# Mutating an antibody Fv against PurS

The target is phosphoribosylformylglycinamidine synthase subunit PurS from an unclassified Synechococcus.

Target sequence: MPRYQARVLVNLRSSVLDPAGEATRSAAFRLGVDGVSKLRIGKAVELELEAPDEDEARRRLELLSDRLLANPVIENWTLELQQA

Starting Fv, with each chain numbered sequentially: VH: EVQLQESGPSLVKPSQTLSLTCSVTGDSVALSIWSWIRKFPGNKLEYMGYIRPSGITDYHPSLKSRISITRDTSKNQYYLQLNSVTTEDTATYYCARRYSYYWGQGTSVTVSS VL: DIVLTQSPATLSVTPGDSVSLSCRASQSVSNLLHWYQQKSHESPRLLIKYATTLHSGIPSRFSGSGSGTDFTLSINSVETEDFGMYFCQQSFGKLPTFGGGTKLEIK

Every structure and binding outcome here comes from prediction, and none has been measured.

## Heavy Leu31 to Arg and light Tyr50 to Gln

Problem: With the starting design as parent, what follows from these mutations in CDR-H1 and CDR-L2?

Solution: The candidate is expected to be a weaker binder. In the parent, heavy Leu31 rests against target Leu63, while light Tyr50 lies against target Glu54 and Arg58 and hydrogen-bonds to Asp55. Flexible polar replacements may fit these surfaces poorly, but the candidate has no reliable pose to confirm this.

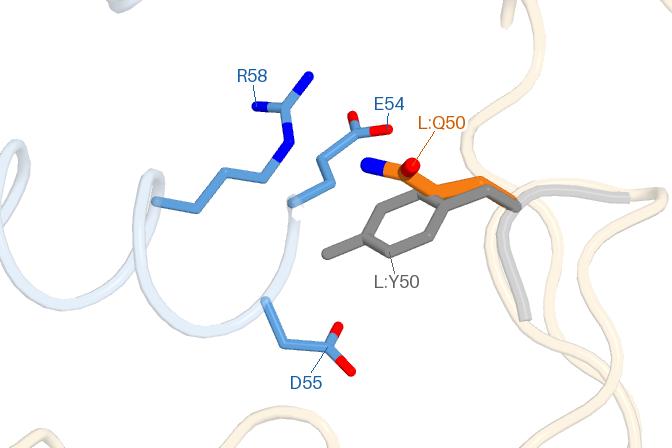
Light Tyr50 to Gln, overlaid on the parent's pose, with the old side chain gray, the new one orange and target Glu54, Asp55 and Arg58 blue. The close-ups each come from a single predicted structure, whose polar contacts are dashed; a bond that most other predictions lack is treated as absent in the text.

## Heavy Pro53 to His, heavy Tyr101 to Arg and light Leu32 to Asn

Problem: How does changing CDR-H2, CDR-H3 and CDR-L1 together turn out?

Solution: A weaker binder is expected. Heavy Pro53 fits against target Leu63, Asp66 and Arg67, heavy Tyr101 meets target Asp55, and light Leu32 grazes target Arg58. The candidate's placement is uncertain, and no single mutation can be blamed.

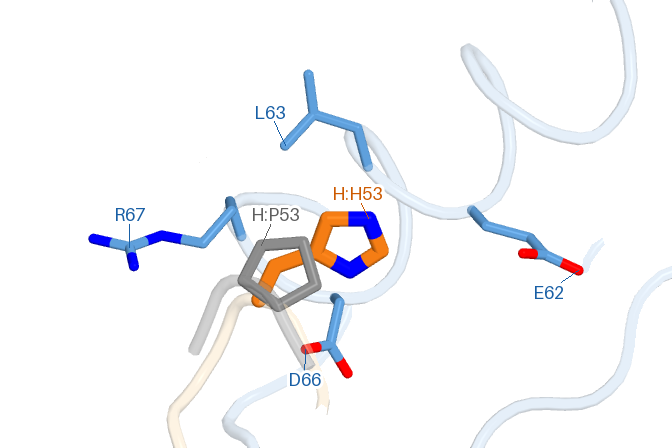
Heavy Pro53 to His, beside target Glu62, Leu63, Asp66 and Arg67.

## Heavy Ala30 to Thr and heavy Tyr99 to His

Problem: What comes of a hydroxyl in CDR-H1 and a smaller ring in CDR-H3?

Solution: This candidate is expected to be a stronger binder and becomes the parent. Heavy Ala30 has no lasting contact, whereas Thr30 makes a backbone hydrogen bond with target Arg67. Like the tyrosine, heavy His99 touches target Arg58 and hydrogen-bonds to Glu62, but its packing shifts from Glu62 to Arg59. The compact polar ring may suit this charged helix, though either mutation could supply the gain.

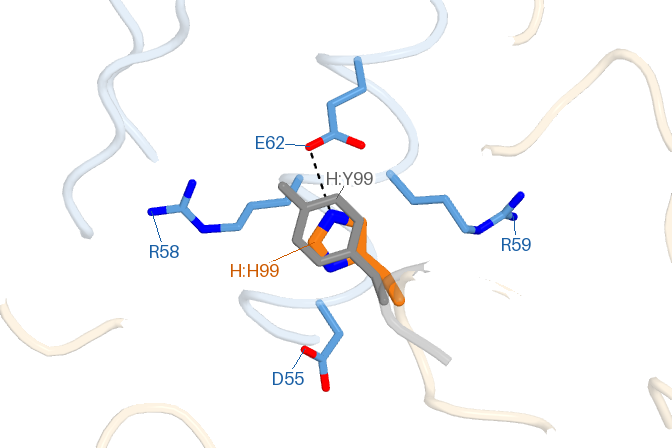
Heavy Tyr99 to His, among target Asp55, Arg58, Arg59 and Glu62.

## Heavy Ile33 to Asp

Problem: How does an acid fare in place of this CDR-H1 hydrophobic residue?

Solution: It is expected to give a weaker binder. Heavy Ile33 lightly touches target Glu62, so aspartate would probably bring negative charges together. That repulsion is an inference, since the new complex cannot be modelled with confidence.

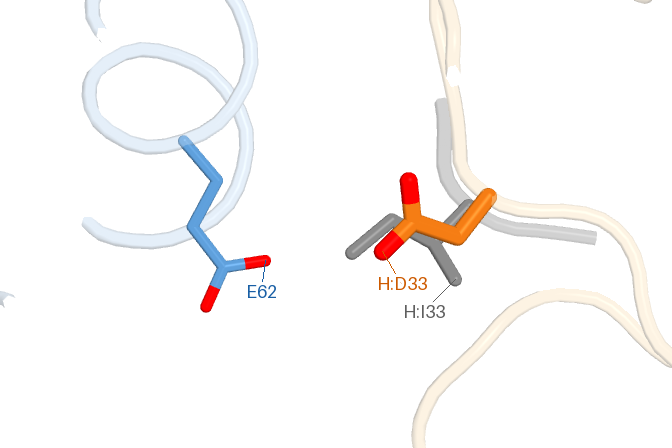
Heavy Ile33 to Asp, next to target Glu62.

## Heavy Ser54 to Leu and heavy Arg97 to Gln

Problem: What happens when CDR-H2 gains bulk and CDR-H3 gives up a charge?

Solution: The expected result is a much weaker binder, with no dependable pose. Heavy Ser54 hydrogen-bonds to target Asp66 through both backbone and side chain, and sits against Pro72. Leucine lacks the hydroxyl and needs more room. Replacing heavy Arg97 removes a like charge near target Arg59, but may also disturb their packing.

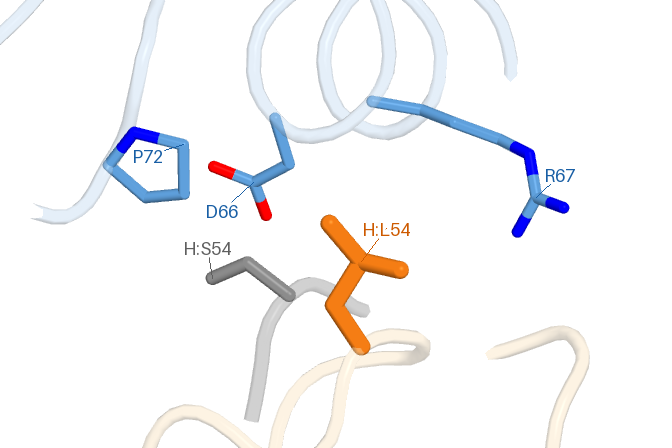
Heavy Ser54 to Leu, with target Asp66, Arg67 and Pro72.

## Heavy Ser54 to Arg

Problem: What does a long, positive side chain do at the same CDR-H2 position?

Solution: This mutation alone is expected to make a much weaker binder. Arginine could in principle pair with target Asp66, yet no convincing arrangement emerges. The spot serine occupies beside target Asp66 and Pro72 probably cannot hold so large a residue.

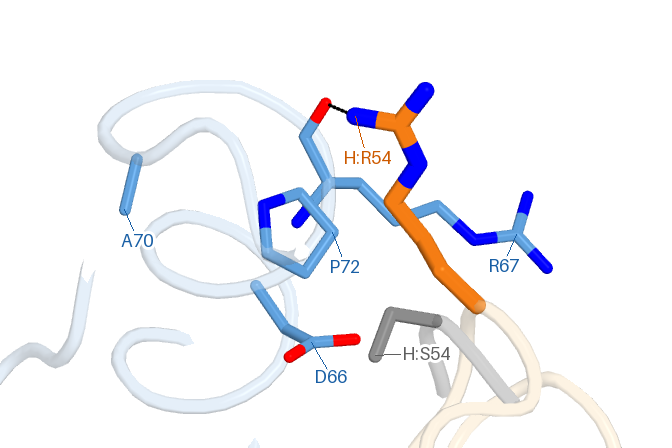
Heavy Ser54 to Arg, near target Asp66, Arg67, Ala70 and Pro72.

## Heavy Ser32 to Gln, light Lys49 to Asn and light Tyr50 to Asn

Problem: How do amides perform at these CDR-H1, framework and CDR-L2 positions?

Solution: A far weaker binder is expected, and its position on the target is unresolved. In the parent, heavy Ser32 hydrogen-bonds to target Arg59, while target Asp55 receives a salt bridge from light Lys49 and a hydrogen bond from light Tyr50. Short, neutral asparagines probably cannot reproduce that grip, although the heavy mutation may contribute too.

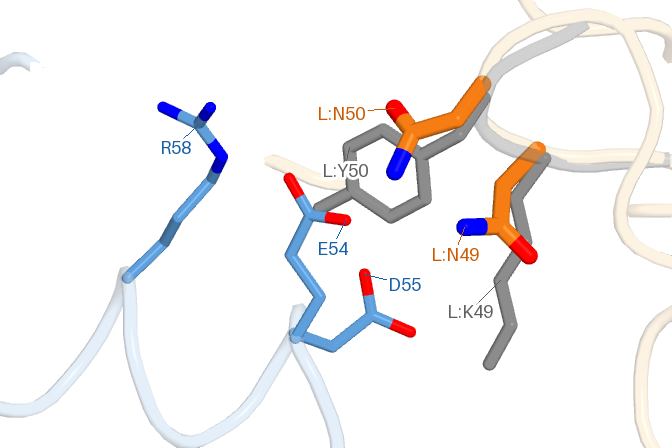
Light Tyr50 to Asn and Lys49 to Asn, overlaid on the parent's pose beside target Glu54, Asp55 and Arg58.

## Heavy Arg97 to Leu and light Tyr50 to Phe

Problem: What is the effect of making CDR-H3 and CDR-L2 less polar?

Solution: The candidate is expected to be a much weaker binder. Phenylalanine keeps the ring of light Tyr50 but lacks the hydroxyl to bond with target Asp55. Leucine replaces heavy Arg97, which lies against target Arg59 despite their like charges. Either change may matter, and there is no trustworthy pose to inspect.

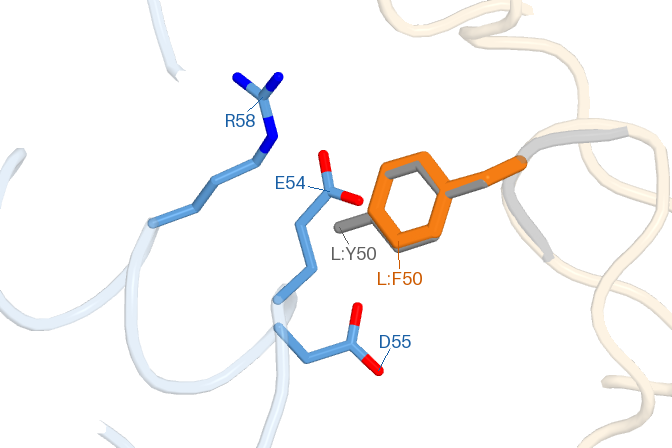
Light Tyr50 to Phe, superimposed on the parent's pose with target Glu54, Asp55 and Arg58.

## Heavy Arg52 to Trp

Problem: How does a large aromatic residue compare with arginine in CDR-H2?

Solution: Tryptophan is expected to yield a weaker binder. It still touches target Asp66, reaches Trp77 and removes a like charge near Arg13. However, the salt bridge to Asp66 disappears, and heavy His99 loses its packing against target Arg58. These losses apparently outweigh the new aromatic contact.

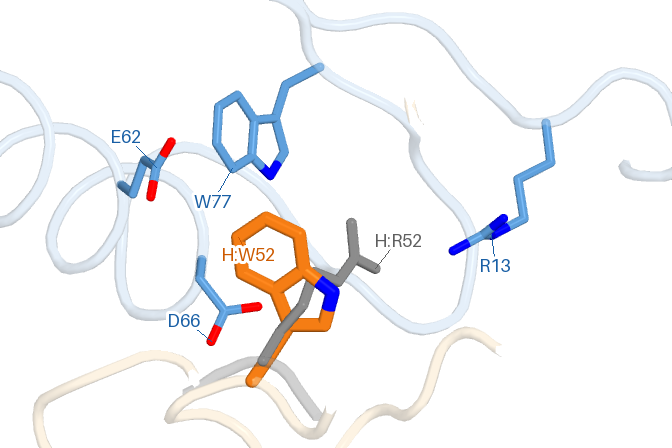
Heavy Arg52 to Trp, among target Arg13, Glu62, Asp66 and Trp77.

## Heavy Ser32 to Ala, heavy Ser54 to Val and heavy Ser100 to Asn

Problem: What follows from replacing a serine in each heavy CDR?

Solution: The expectation is a weaker binder. Heavy Ala32 loses the hydrogen bond to target Arg59, and heavy Asn100 loses a faint contact with target Asp55. Heavy Val54 keeps the backbone bond to target Asp66 and packs against Asp66, Arg67 and Pro72, but cannot make the side-chain bond. The added packing seems insufficient to replace the polar contacts.

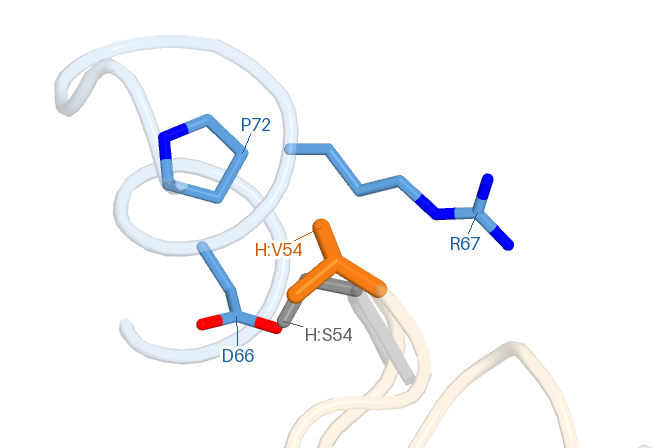
Heavy Ser54 to Val, beside target Asp66, Arg67 and Pro72.

## Heavy Pro53 to Tyr, heavy Ser54 to Arg and heavy Tyr101 to Gly

Problem: How do larger residues in CDR-H2 combine with a glycine in CDR-H3?

Solution: Together they are expected to produce a far weaker binder, with no settled pose. Heavy Pro53 and Ser54 fit against target Leu63, Asp66 and Pro72, where bulky replacements probably crowd the surface. Arg54 alone already causes a large predicted loss, so little can be concluded about heavy Tyr101, which only brushes target Asp55 in this parent.

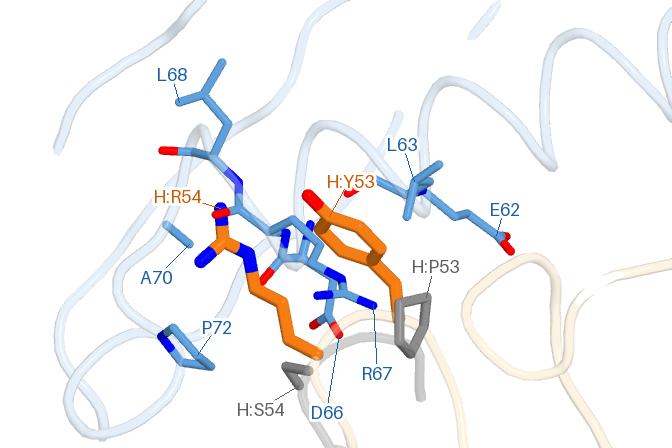
Heavy Pro53 to Tyr and Ser54 to Arg, laid onto the parent's pose near target Leu63, Asp66, Arg67 and Pro72.

## Heavy Ser32 to Glu, heavy Ile56 to Tyr and heavy Arg97 to Trp

Problem: What results from an acid in CDR-H1 and aromatic rings in CDR-H2 and CDR-H3?

Solution: This combination is expected to be a much weaker binder. Heavy Ser32 and Arg97 both contact target Arg59, while heavy Ile56 skims target Arg13 and Pro72. Glutamate complements Arg59 in charge, but it and tryptophan may overfill the space. The candidate cannot be placed reliably, leaving the cause open.

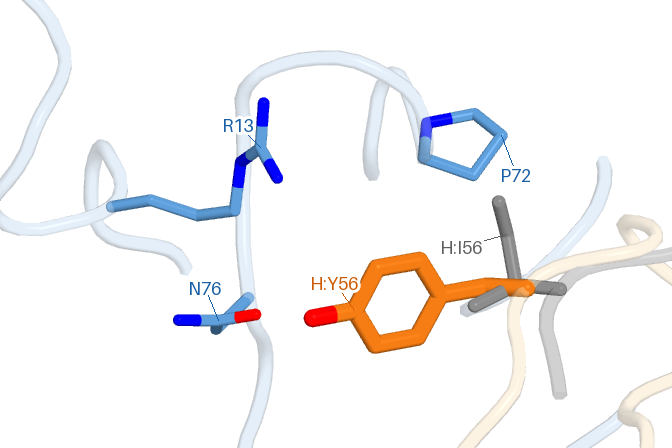
Heavy Ile56 to Tyr, with target Arg13, Pro72 and Asn76.

## Light Ser30 to Asn and light Asn31 to Tyr

Problem: How do these neighbouring CDR-L1 mutations affect the design?

Solution: A stronger binder is expected, and both mutations pass into the parent. Neither original residue steadily contacts the target, nor does light Asn30. Light Tyr31, however, hydrogen-bonds to target Glu54, Arg58 and the backbone of Leu81, and rests against Glu54. Its longer reach plausibly explains the gain, although it is not tested alone.

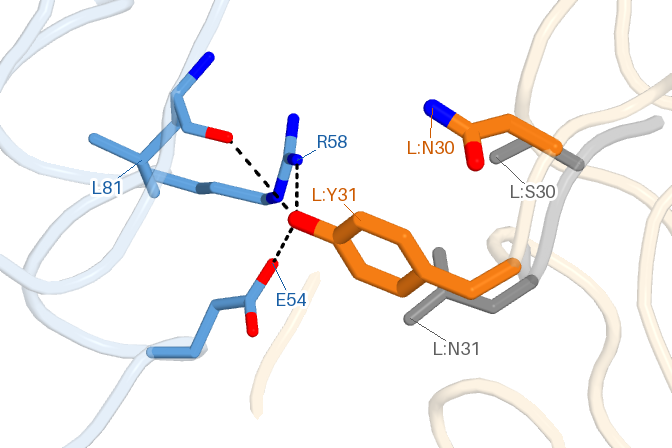
Light Asn31 to Tyr and Ser30 to Asn, near target Glu54, Arg58 and Leu81.

## Light Thr52 to Ser

Problem: Does removing a methyl group in CDR-L2 change the prediction?

Solution: The candidate is expected to be a comparable binder, and the parent stays. Neither threonine nor serine maintains contact with the target, consistent with a neutral change.

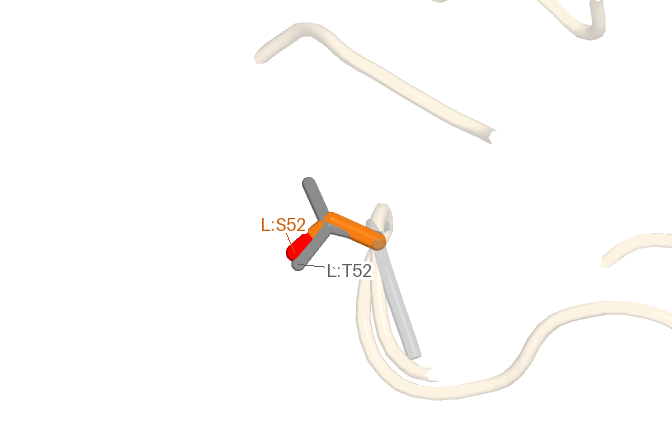
Light Thr52 to Ser, with no target residue close enough to draw.

## Heavy Pro53 to Arg

Problem: What happens when a flexible, charged residue replaces the CDR-H2 proline?

Solution: A much weaker binder is expected, with no clear binding position. Heavy Pro53 nestles against target Leu63, Asp66 and Arg67. Arginine may crowd that helix, repel Arg67 or loosen the loop. The earlier histidine and tyrosine candidates also fit a preference for compactness here, though both carry other mutations.

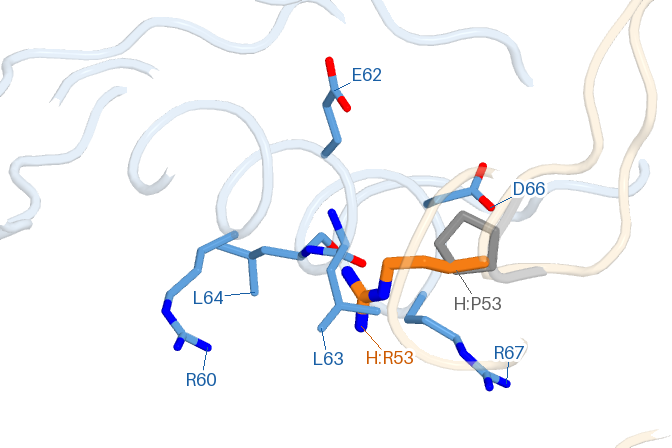
Heavy Pro53 to Arg, overlaid on the parent's pose beside target Glu62, Leu63, Asp66 and Arg67.

## Heavy Thr57 to Ser

Problem: Does removing a methyl group in CDR-H2 change the prediction?

Solution: The candidate is expected to be a stronger binder and takes over as parent. Neither residue has a persistent target contact, so the contacts do not explain the gain.

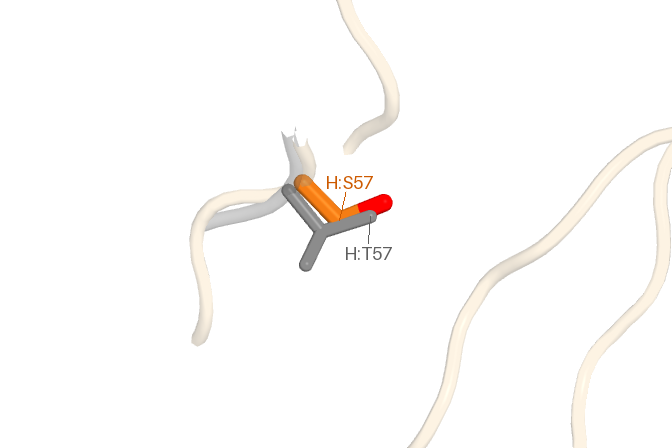
Heavy Thr57 to Ser, with no target residue near enough to show.

## Heavy Arg52 to Pro, heavy His99 to Phe and light Tyr50 to Phe

Problem: How do nonpolar replacements fare across CDR-H2, CDR-H3 and CDR-L2?

Solution: They are expected to make a far weaker binder, whose pose is uncertain. The new side chains cannot form heavy Arg52's salt bridge to target Asp66, heavy His99's hydrogen bond to target Glu62 or light Tyr50's hydrogen bond to target Asp55. Leaving these acids without partners is a likely cause.

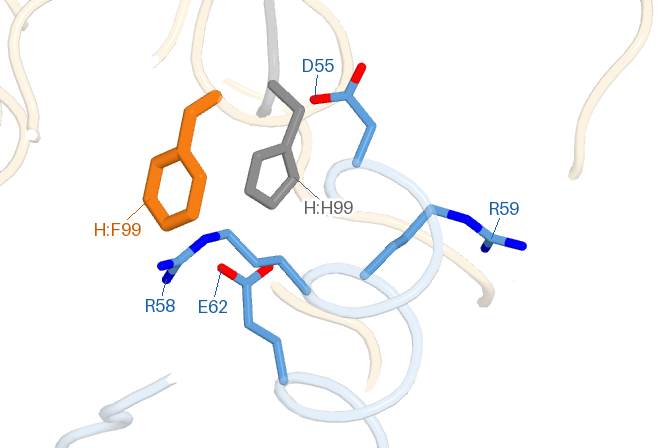
Heavy His99 to Phe, superimposed on the parent's pose with target Asp55, Arg58, Arg59 and Glu62.

## Heavy Val29 to Ile, heavy Ser100 to Gly and heavy Tyr101 to Gly

Problem: What comes of a slightly larger CDR-H1 residue and adjacent glycines in CDR-H3?

Solution: The expected result is a stronger binder, and all three mutations are kept. Heavy position 29 has no steady contact before or after. Heavy Gly100 gains a glancing contact with target Asp55, while heavy Gly101 gives up tyrosine's hydrogen bond and packing with that residue. These contacts do not account for the improvement, though glycines might let the loop settle differently.

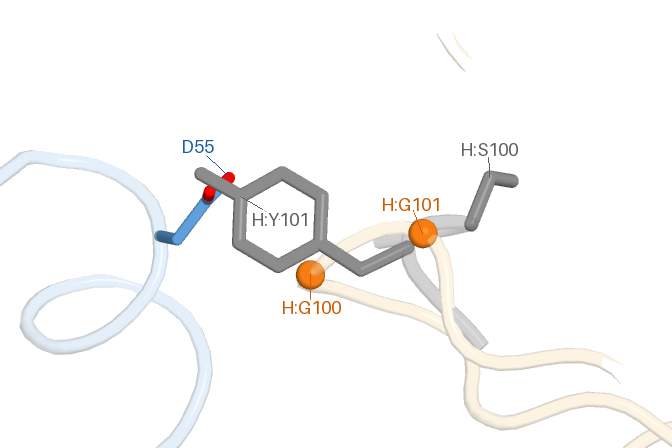
Heavy Tyr101 to Gly and Ser100 to Gly, beside target Asp55.

## The final design

This last candidate is the best overall and is expected to be a much stronger binder than the start. Its heavy chain carries Val29 to Ile, Ala30 to Thr, Thr57 to Ser, Tyr99 to His, Ser100 to Gly and Tyr101 to Gly. Its light chain carries Ser30 to Asn and Asn31 to Tyr. The interface is predicted with confidence.

Final sequence: VH: EVQLQESGPSLVKPSQTLSLTCSVTGDSITLSIWSWIRKFPGNKLEYMGYIRPSGISDYHPSLKSRISITRDTSKNQYYLQLNSVTTEDTATYYCARRHGGYWGQGTSVTVSS VL: DIVLTQSPATLSVTPGDSVSLSCRASQSVNYLLHWYQQKSHESPRLLIKYATTLHSGIPSRFSGSGSGTDFTLSINSVETEDFGMYFCQQSFGKLPTFGGGTKLEIK

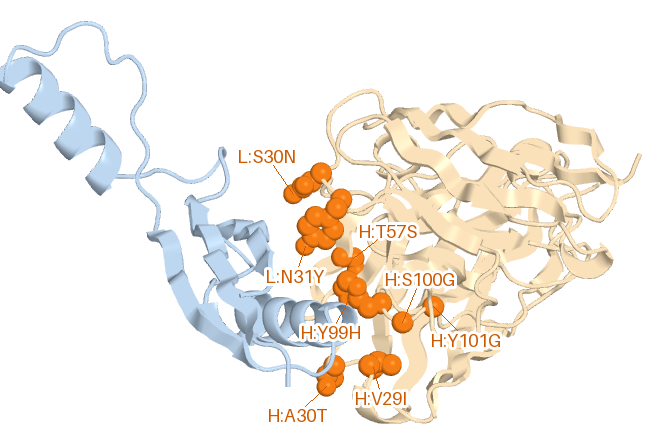
The whole final complex, with the target pale blue, the binder pale orange and side chains that differ from the start as orange spheres.

## What this target wants from a binder

The predictions favor polar partners for the acids on the target's helical surface. Light Lys49 and Tyr50 supply a positive charge and an aromatic hydroxyl for target Asp55, and light Tyr31 reaches target Glu54 and Arg58. Heavy His99 offers a hydrogen-bonding ring to target Glu62, while heavy Arg52 and Ser54 give target Asp66 a salt bridge and hydrogen bonds. Target Arg59 is met by the small hydroxyl side chain of heavy Ser32 and, in the final model, a salt bridge from heavy Asp27.

They also favor compact residues at heavy positions 53 and 54, with nonpolar packing from heavy Leu31 on target Leu63, heavy Ile33 on target Glu62 and light Leu32 on target Arg58.

The predictions argue against bulk at heavy 53 or 54, an acid at heavy 33, and trading the polar partners above for hydrophobic contact. Every candidate replacing heavy Arg97 also fares poorly, although always alongside other mutations, so a nearby like charge is insufficient reason to remove a residue.